# An antibody Fv against a DUF2147 protein

We start with an antibody Fv that lays its long heavy CDR3 loop across the strands of a DUF2147 domain-containing protein from Acetobacteraceae. Every structure and binding outcome here is computed, and none comes from measurement.

Here is the target: MLGQWETREHDGVFEIKPCGGELCGRLVGMRYTGEIPKAKDGTSECGLLMLTGFVPDSDDAGRWNGHILDPDSGKVYQAQIWSPRDGVLKLRGYVGIPLFGETHTWARYGGTIGARCQMP

And here is the starting design: VH: QVQLVQSGAEVKKPGSSVKVSCKASGGTFRSYLYSWVRQAPGQGLEWMGGINPYDGTTNYAQKFQGRVTITADESTSTAYMELSSLRSEDTAVYYCARELRIEFYGIRIPMGGLDIWGQGTTVTVSS VL: QSALTQPASVSASPGQSITISCTGTSSNIGGGAIVSWYQQHPGKAPKLLIFDDDMRPSGVSHRFSGSKSGNTASLTISGLQAEDEADYYCASMDIGNKWVFGTGTKVTVL

Predicted complex (target, then binder):
Amino acid sequence: MLGQWETREHDGVFEIKPCGGELCGRLVGMRYTGEIPKAKDGTSECGLLMLTGFVPDSDDAGRWNGHILDPDSGKVYQAQIWSPRDGVLKLRGYVGIPLFGETHTWARYGGTIGARCQMP
Amino acid sequence: QVQLVQSGAEVKKPGSSVKVSCKASGGTFRSYLYSWVRQAPGQGLEWMGGINPYDGTTNYAQKFQGRVTITADESTSTAYMELSSLRSEDTAVYYCARELRIEFYGIRIPMGGLDIWGQGTTVTVSS
Amino acid sequence: QSALTQPASVSASPGQSITISCTGTSSNIGGGAIVSWYQQHPGKAPKLLIFDDDMRPSGVSHRFSGSKSGNTASLTISGLQAEDEADYYCASMDIGNKWVFGTGTKVTVL
């Protein structure tokens, strides 16, 4: 699950790396015009730590449980990530239990990322 | 624009069952959670249960467990609630409601706020 | 599941602010469960005012604000207007995505 992953909408790239025995993810690529998008607190979204604290699920070791930050509201939600096969990452954000979350599919990103997280 | 349109009023005898429909239009039915909430005359709102139409997963309030069945038909974009073994206390307006979700970078998270409500279906249980 | 406790009624004059409390337990609001608020005019379906404790859906006036602390959530209506006369319900989502509604508060605009 490590490396760069592009969202289905092609508007973001997340980079997943180890962080102290956990997995973490930063927003490293964005499609935008004008100023760099900013989170609610005014912090640049470029390099923003958005995926935090991912550890293996105790009952389904293929799934990792952690948190995801909504940069627009500053609120943090629960999330799961897993990779059912090479080149595919699944992400589900939810409140309460995972069964009511919506699953999103991300693909490996092989493109370039310019200064200020600009995608081509 | 999203609408939830429910089936018409029903008059039922004690011991029978009722099945109320809730047709969604103007959105992607499979992408939202749907809840059923009832309101007895002069009383407050009472959550009965909900469904995720994506996989058919349901969740019921303990009070209704065993008497309520919630289903969804993606081909018609319609959720259903069936309440069995009706009693006079089940006389109420029954609402379906869709859960609000948030979105950022294509990630959608259902948020537990019921943002779109059906018009309500009056069910009267009388002997 | 127990209803969340709200005052039965609140009244104020136009232009004033009111606050409606919604008190739960450690098994819902006090345990960190999210809170939403609904306005209901007579004979109408409820309308969502606040979700996720303090968020407004698009089209809801900034006069409505939500907060939560400990076992208690609050809805504040500022600049009270005649059309705000309605019933107001809080709701809490427990672990397992089960909703519990509050007892309801009738708001009267004097």

Numbering runs sequentially along each chain, without an antibody scheme, and binder residues are labelled heavy or light. Heavy Phe104, Tyr105, Ile107 and Ile109 cover a largely hydrophobic surface, while the backbones of heavy Gly106 and Arg108 hydrogen-bond to target His104. Light CDR2 meets target Lys75, and both chains reach the helical turn carrying target Leu99 and Phe100.

We compare each round with the baseline, the best design so far.

## Heavy CDR3 and light CDR3

Round 1 pairs heavy p.Gly106Val with light p.Gly96Tyr. The heavy glycine bonds to target His104; the light one has no regular partner. Adding these substitutions should make binding far weaker. The complex cannot be placed reliably, so we have no new contacts to read. A branched valine may crowd the glycine's site, but either change could be responsible.

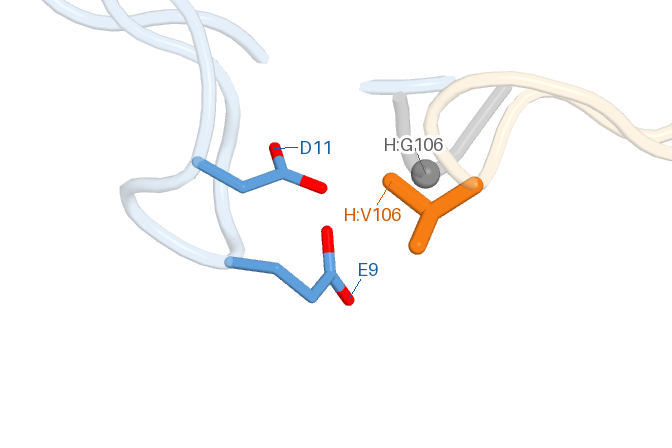
Heavy p.Gly106Val near target Glu9 and Asp11, with the old residue gray, the new one orange and the target blue. Throughout, dashed lines are the polar contacts of just the one model drawn; the text follows the consensus of the predictions, so the two can differ.

Round 2 tries heavy p.Arg108Gly and light p.Asn97Tyr. The arginine lies against target Glu102 and His104, salt-bridging the former, but is also near positively charged target Arg8. The asparagine touches target Phe100. Next to the baseline, this variant is predicted to bind about equally well, and it is not kept. Glycine preserves the backbone bond, tyrosine still meets target Phe100, and some packing appears elsewhere. That packing, with reduced repulsion, may offset the lost salt bridge.

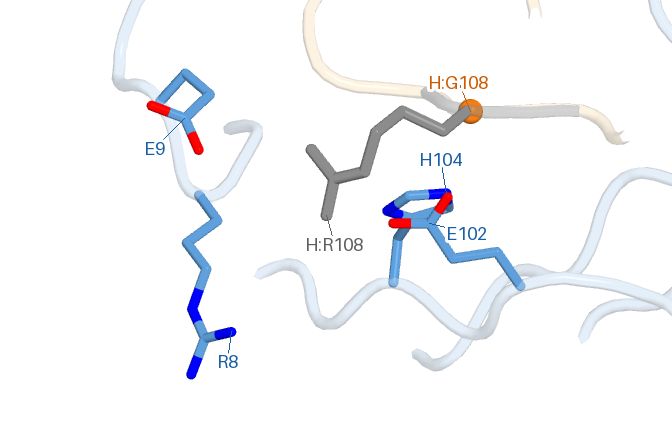
Heavy p.Arg108Gly with target Arg8, Glu9, Glu102 and His104.

Round 3 combines heavy p.Ile102Tyr, where isoleucine rests on target Asp70 and Tyr77, with light p.Asn97Trp, where asparagine meets target Phe100. The expected effect on affinity is strongly detrimental. No dependable binding arrangement emerges. Both replacements are bulkier, so crowding is plausible, though we cannot say at which site.

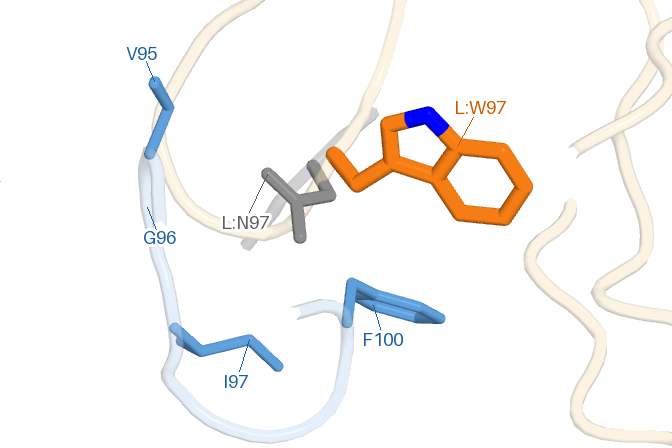
Light p.Asn97Trp with target Val95, Gly96, Ile97 and Phe100.

## Light CDR2 and the CDR3 loops

Round 4 brings light p.Asp54Asn and p.Met55Glu. The aspartate forms a salt bridge with target Lys75, and the methionine leans on that lysine. Adding the pair should leave binding about the same, so the baseline stands. Neither new residue holds a contact, and light Asp52 loses its backbone bond to the lysine. This edge may contribute little, as is common for exposed charge pairs.

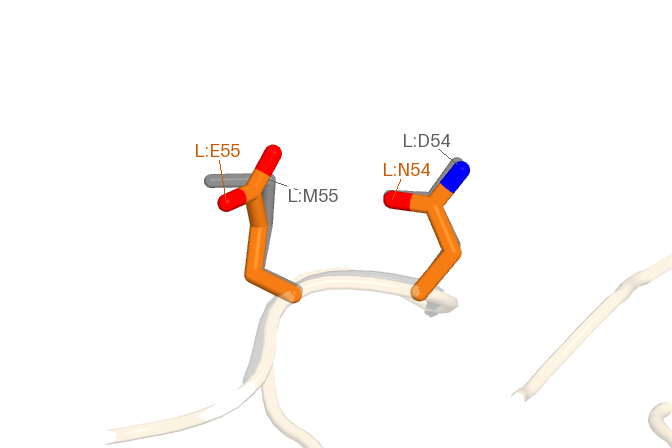
Light p.Asp54Asn and p.Met55Glu, with the old binder laid onto the new pose.

Round 5 makes heavy p.Met111Leu and light p.Ile95Leu. The methionine touches target Tyr77 and Val95; the isoleucine has no consistent contact. Next to the baseline, this variant is predicted to bind better, and both substitutions carry forward. Heavy Leu111 retains only target Tyr77, while light Leu95 reaches target Leu99. Light Ala33 and Met93 take over from heavy Leu33 and Asn52 at target Phe100. The light chain may now cover this hydrophobic turn better, but we cannot credit either substitution alone.

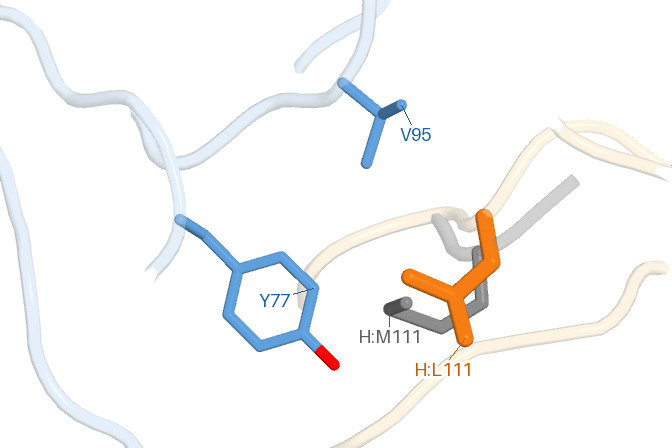
Heavy p.Met111Leu beside target Tyr77 and Val95.

Round 6 tries heavy p.Ile107Thr and p.Arg108Leu. The isoleucine nestles among target Ile68, Leu91, His104 and Trp106, and the arginine engages target Glu102 and His104. The predicted effect on affinity is severely detrimental. Threonine keeps only target Ile68; leucine preserves the arginine's packing and backbone bond, without the salt bridge. Since losing that bridge is tolerated in round 2, the likelier cause is a small, polar threonine underfilling a hydrophobic pocket.

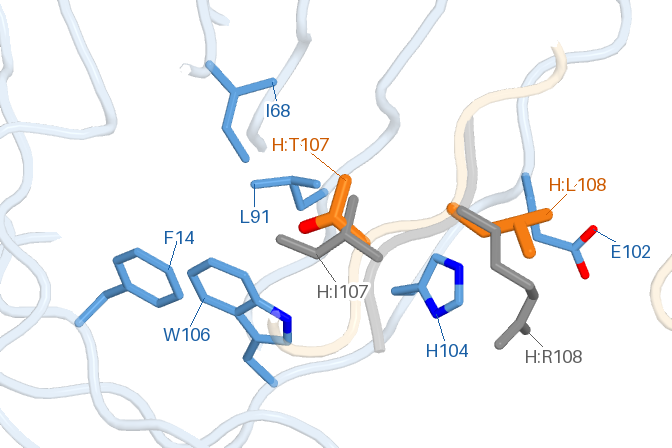
Heavy p.Ile107Thr and p.Arg108Leu with target Phe14, Ile68, Leu91, Glu102, His104 and Trp106.

## The helical turn and the strand surface

Round 7 introduces light p.Ile34Val and p.Asn97Lys. The isoleucine touches target Val95, while the asparagine now rests on target Leu99 and hydrogen-bonds to its backbone. Adding these should make binding tighter, and both join the baseline. Each new residue keeps its predecessor's packing partner, although the hydrogen bond goes. Elsewhere, heavy Arg108 gains a salt bridge to target Glu9. A subtle repositioning may help, but the two contributions cannot be separated.

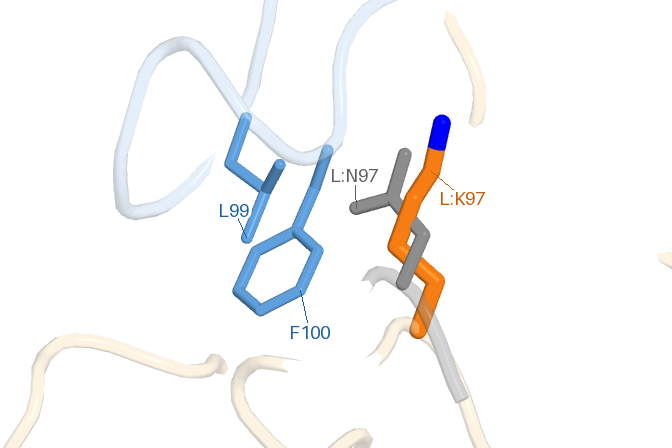
Light p.Asn97Lys beside target Leu99 and Phe100.

Round 8 pairs heavy p.Tyr54Gly with heavy p.Phe104Leu. The tyrosine just grazes target Arg8, whereas the phenylalanine spans target Met50 and Ile68 through Pro71. Against the baseline, the variant is expected to bind about equally well, and it is set aside. Glycine has no steady partner, leucine holds target Ile68 and Asp70, and heavy Tyr105 loses target Phe14. A smaller hydrophobe may supply enough of the ring's packing.

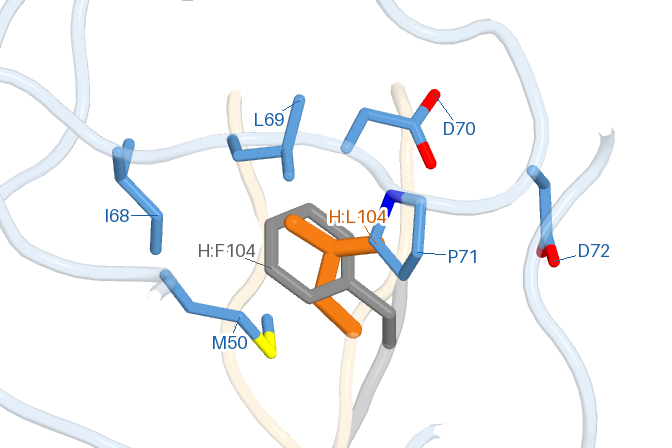
Heavy p.Phe104Leu with target Met50 and Ile68 through Asp72.

Round 9 is heavy p.Ile109Gly alone, at a residue lying against target Tyr77, Gly93 and Tyr94. The computed effect on affinity is strongly detrimental. There is no trustworthy pose to inspect. Glycine removes a hydrophobic side chain and frees the backbone, so both packing and loop shape may suffer.

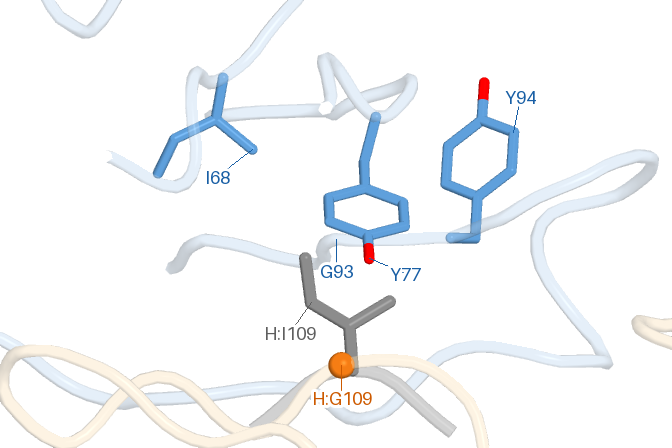
Heavy p.Ile109Gly with target Ile68, Tyr77, Gly93 and Tyr94.

## Heavy CDR1 and CDR2

Round 10 tests heavy p.Leu33Lys. This leucine, initially against target Phe100, has no stable contact in the current baseline. Adding the substitution should make binding tighter, and it carries forward. The lysine finds no steady partner either, and the bridge from heavy Arg108 to target Glu9 disappears. The contacts do not explain this gain.

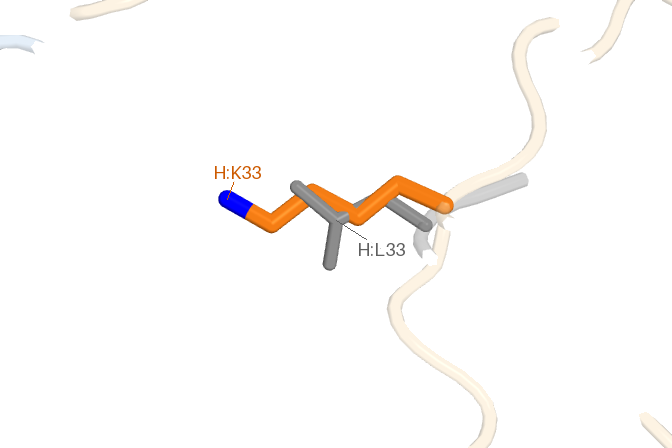
Heavy p.Leu33Lys, with no target residue close enough to draw.

Round 11 tests heavy p.Asp55Tyr, again at a residue without a regular partner. Next to the baseline, this variant is modelled to bind about as well, so the aspartate stays. Tyrosine both touches and hydrogen-bonds to target Glu102. The new bond may merely repay the cost of displacing water from that carboxylate.

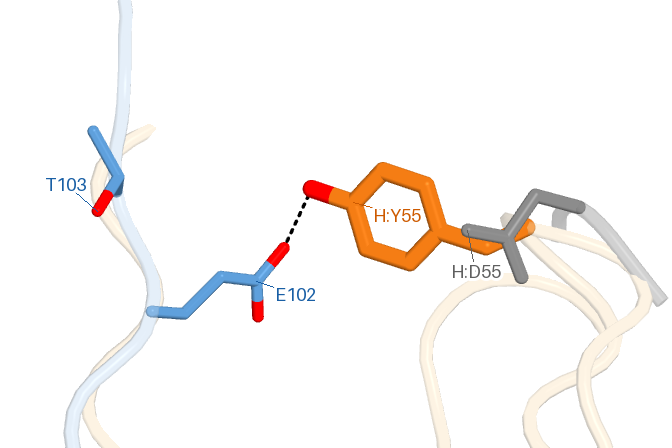
Heavy p.Asp55Tyr beside target Glu102 and Thr103.

## The CDR3 loops at the turn and strands

Round 12 makes light p.Met93Leu, where methionine contacts target Phe100. The expected effect on affinity is detrimental. Leucine still touches the ring, but light Ala33 loses it, light Leu95 loses target Leu99, and heavy Ile107 loses target His104. Flexible, unbranched methionine may let its neighbours settle in a way that leucine cannot.

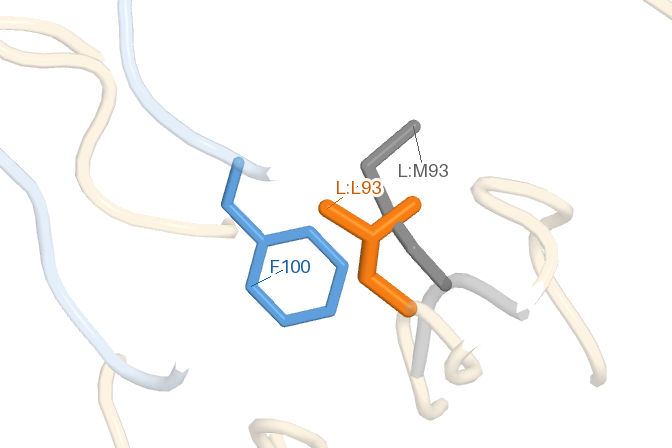
Light p.Met93Leu beside target Phe100.

Round 13 combines heavy p.Gly106Phe and light p.Gly31Pro. The heavy glycine bonds to target His104, and the light one only brushes target Ile97. Adding these should make binding much weaker. Phenylalanine keeps the backbone bond and presses against target Glu9 and Asp11, while light Ala33 and Leu95 lose the helical turn. Hydrophobic bulk beside two acidic residues may be unfavorable, which would also fit valine in round 1. Neither round isolates that position, however, and proline could distort light CDR1.

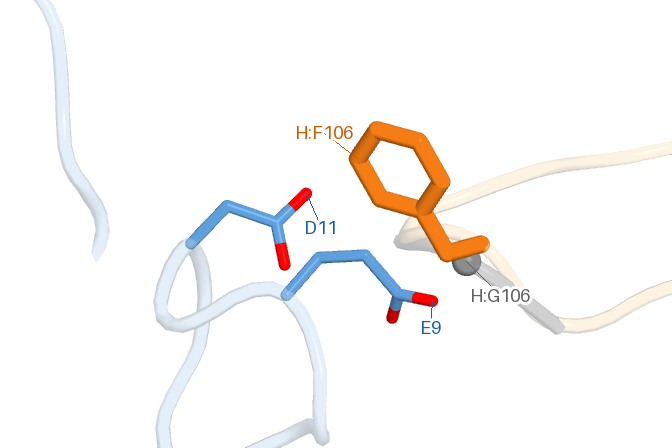
Heavy p.Gly106Phe with target Glu9 and Asp11.

Round 14 joins heavy p.Ile102Val to light p.Met93Leu. The isoleucine touches target Asp70 and Tyr77, and the methionine target Phe100. Next to the baseline, this variant is predicted to bind worse. Valine keeps only target Tyr77. Leucine stays on target Phe100, where light Val34 replaces light Ala33, and light Leu95 shifts from target Leu99 to Ile97. Given round 12, the light substitution could account for the decline by itself.

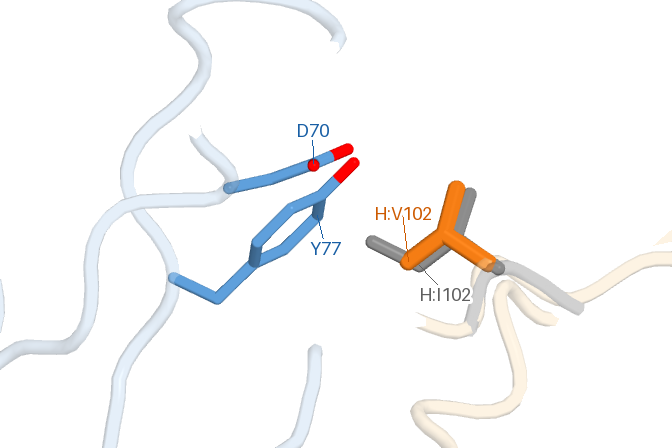
Heavy p.Ile102Val with target Asp70 and Tyr77.

Round 15 combines heavy p.Asp55Tyr, at an aspartate with no steady contact, and light p.Met93Leu, at the methionine on target Phe100. The predicted effect on affinity is detrimental. Tyrosine now only skims target Glu102 and Thr103. Light Leu93 and Val34 touch target Phe100, but light Ala33 and Leu95 again lose the turn. That recurring loss points to the leucine substitution as the likely cause.

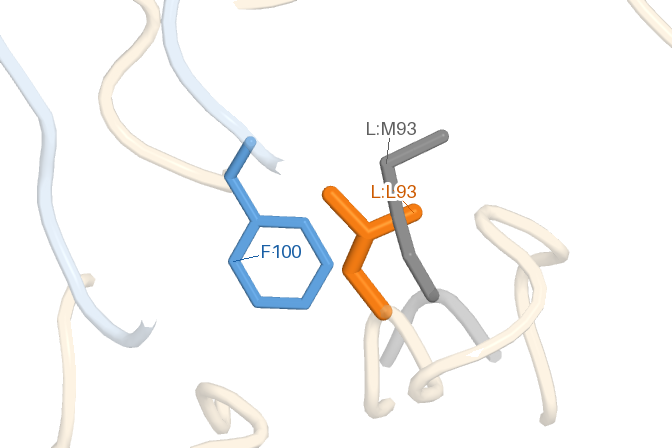
Light p.Met93Leu shown with target Phe100.

## The whole interface

The best design is the baseline from round 10, predicted to bind far better than the start. It carries heavy p.Leu33Lys and p.Met111Leu, with light p.Ile34Val, p.Ile95Leu and p.Asn97Lys.

Here is its sequence: VH: QVQLVQSGAEVKKPGSSVKVSCKASGGTFRSYKYSWVRQAPGQGLEWMGGINPYDGTTNYAQKFQGRVTITADESTSTAYMELSSLRSEDTAVYYCARELRIEFYGIRIPLGGLDIWGQGTTVTVSS VL: QSALTQPASVSASPGQSITISCTGTSSNIGGGAVVSWYQQHPGKAPKLLIFDDDMRPSGVSHRFSGSKSGNTASLTISGLQAEDEADYYCASMDLGKKWVFGTGTKVTVL

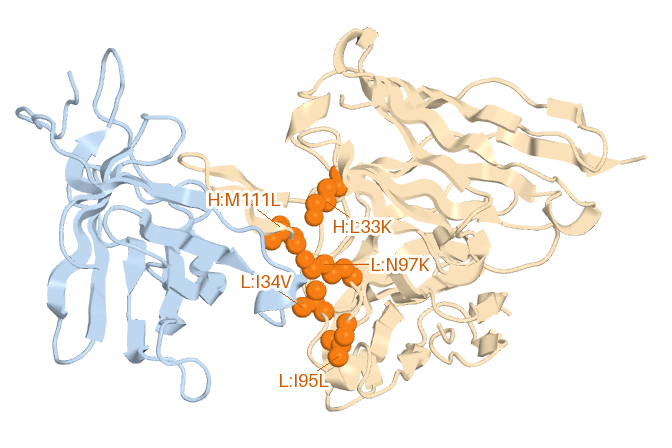
The final complex, with the target pale blue, the binder pale orange and side chains that differ from the start as orange spheres.

So what does this target want? The predictions favor a hydrophobic heavy CDR3 across its strands: heavy Ile107 filling the pocket by target Leu91 and Trp106, and heavy Ile102, Ile109 and Leu111 around target Tyr77. Heavy Tyr105 packs broadly and bonds to target Glu45, though it is never varied. Heavy position 104 appears to accept leucine, and heavy position 108 keeps its backbone bond without arginine.

At target Leu99 and Phe100, the predictions favor nonpolar coverage by light Ala33, Met93 and Leu95, with light Lys97 alongside. They also favor heavy Lys33, for reasons the contacts leave open, and seem fairly indifferent to polar contacts from light position 54 and heavy position 55.

They argue against glycine at heavy 109 and leucine at light 93. With less certainty, because those substitutions come in pairs, they also argue against a small polar residue at heavy 107, a large aromatic at heavy 102, and hydrophobic bulk in place of heavy Gly106.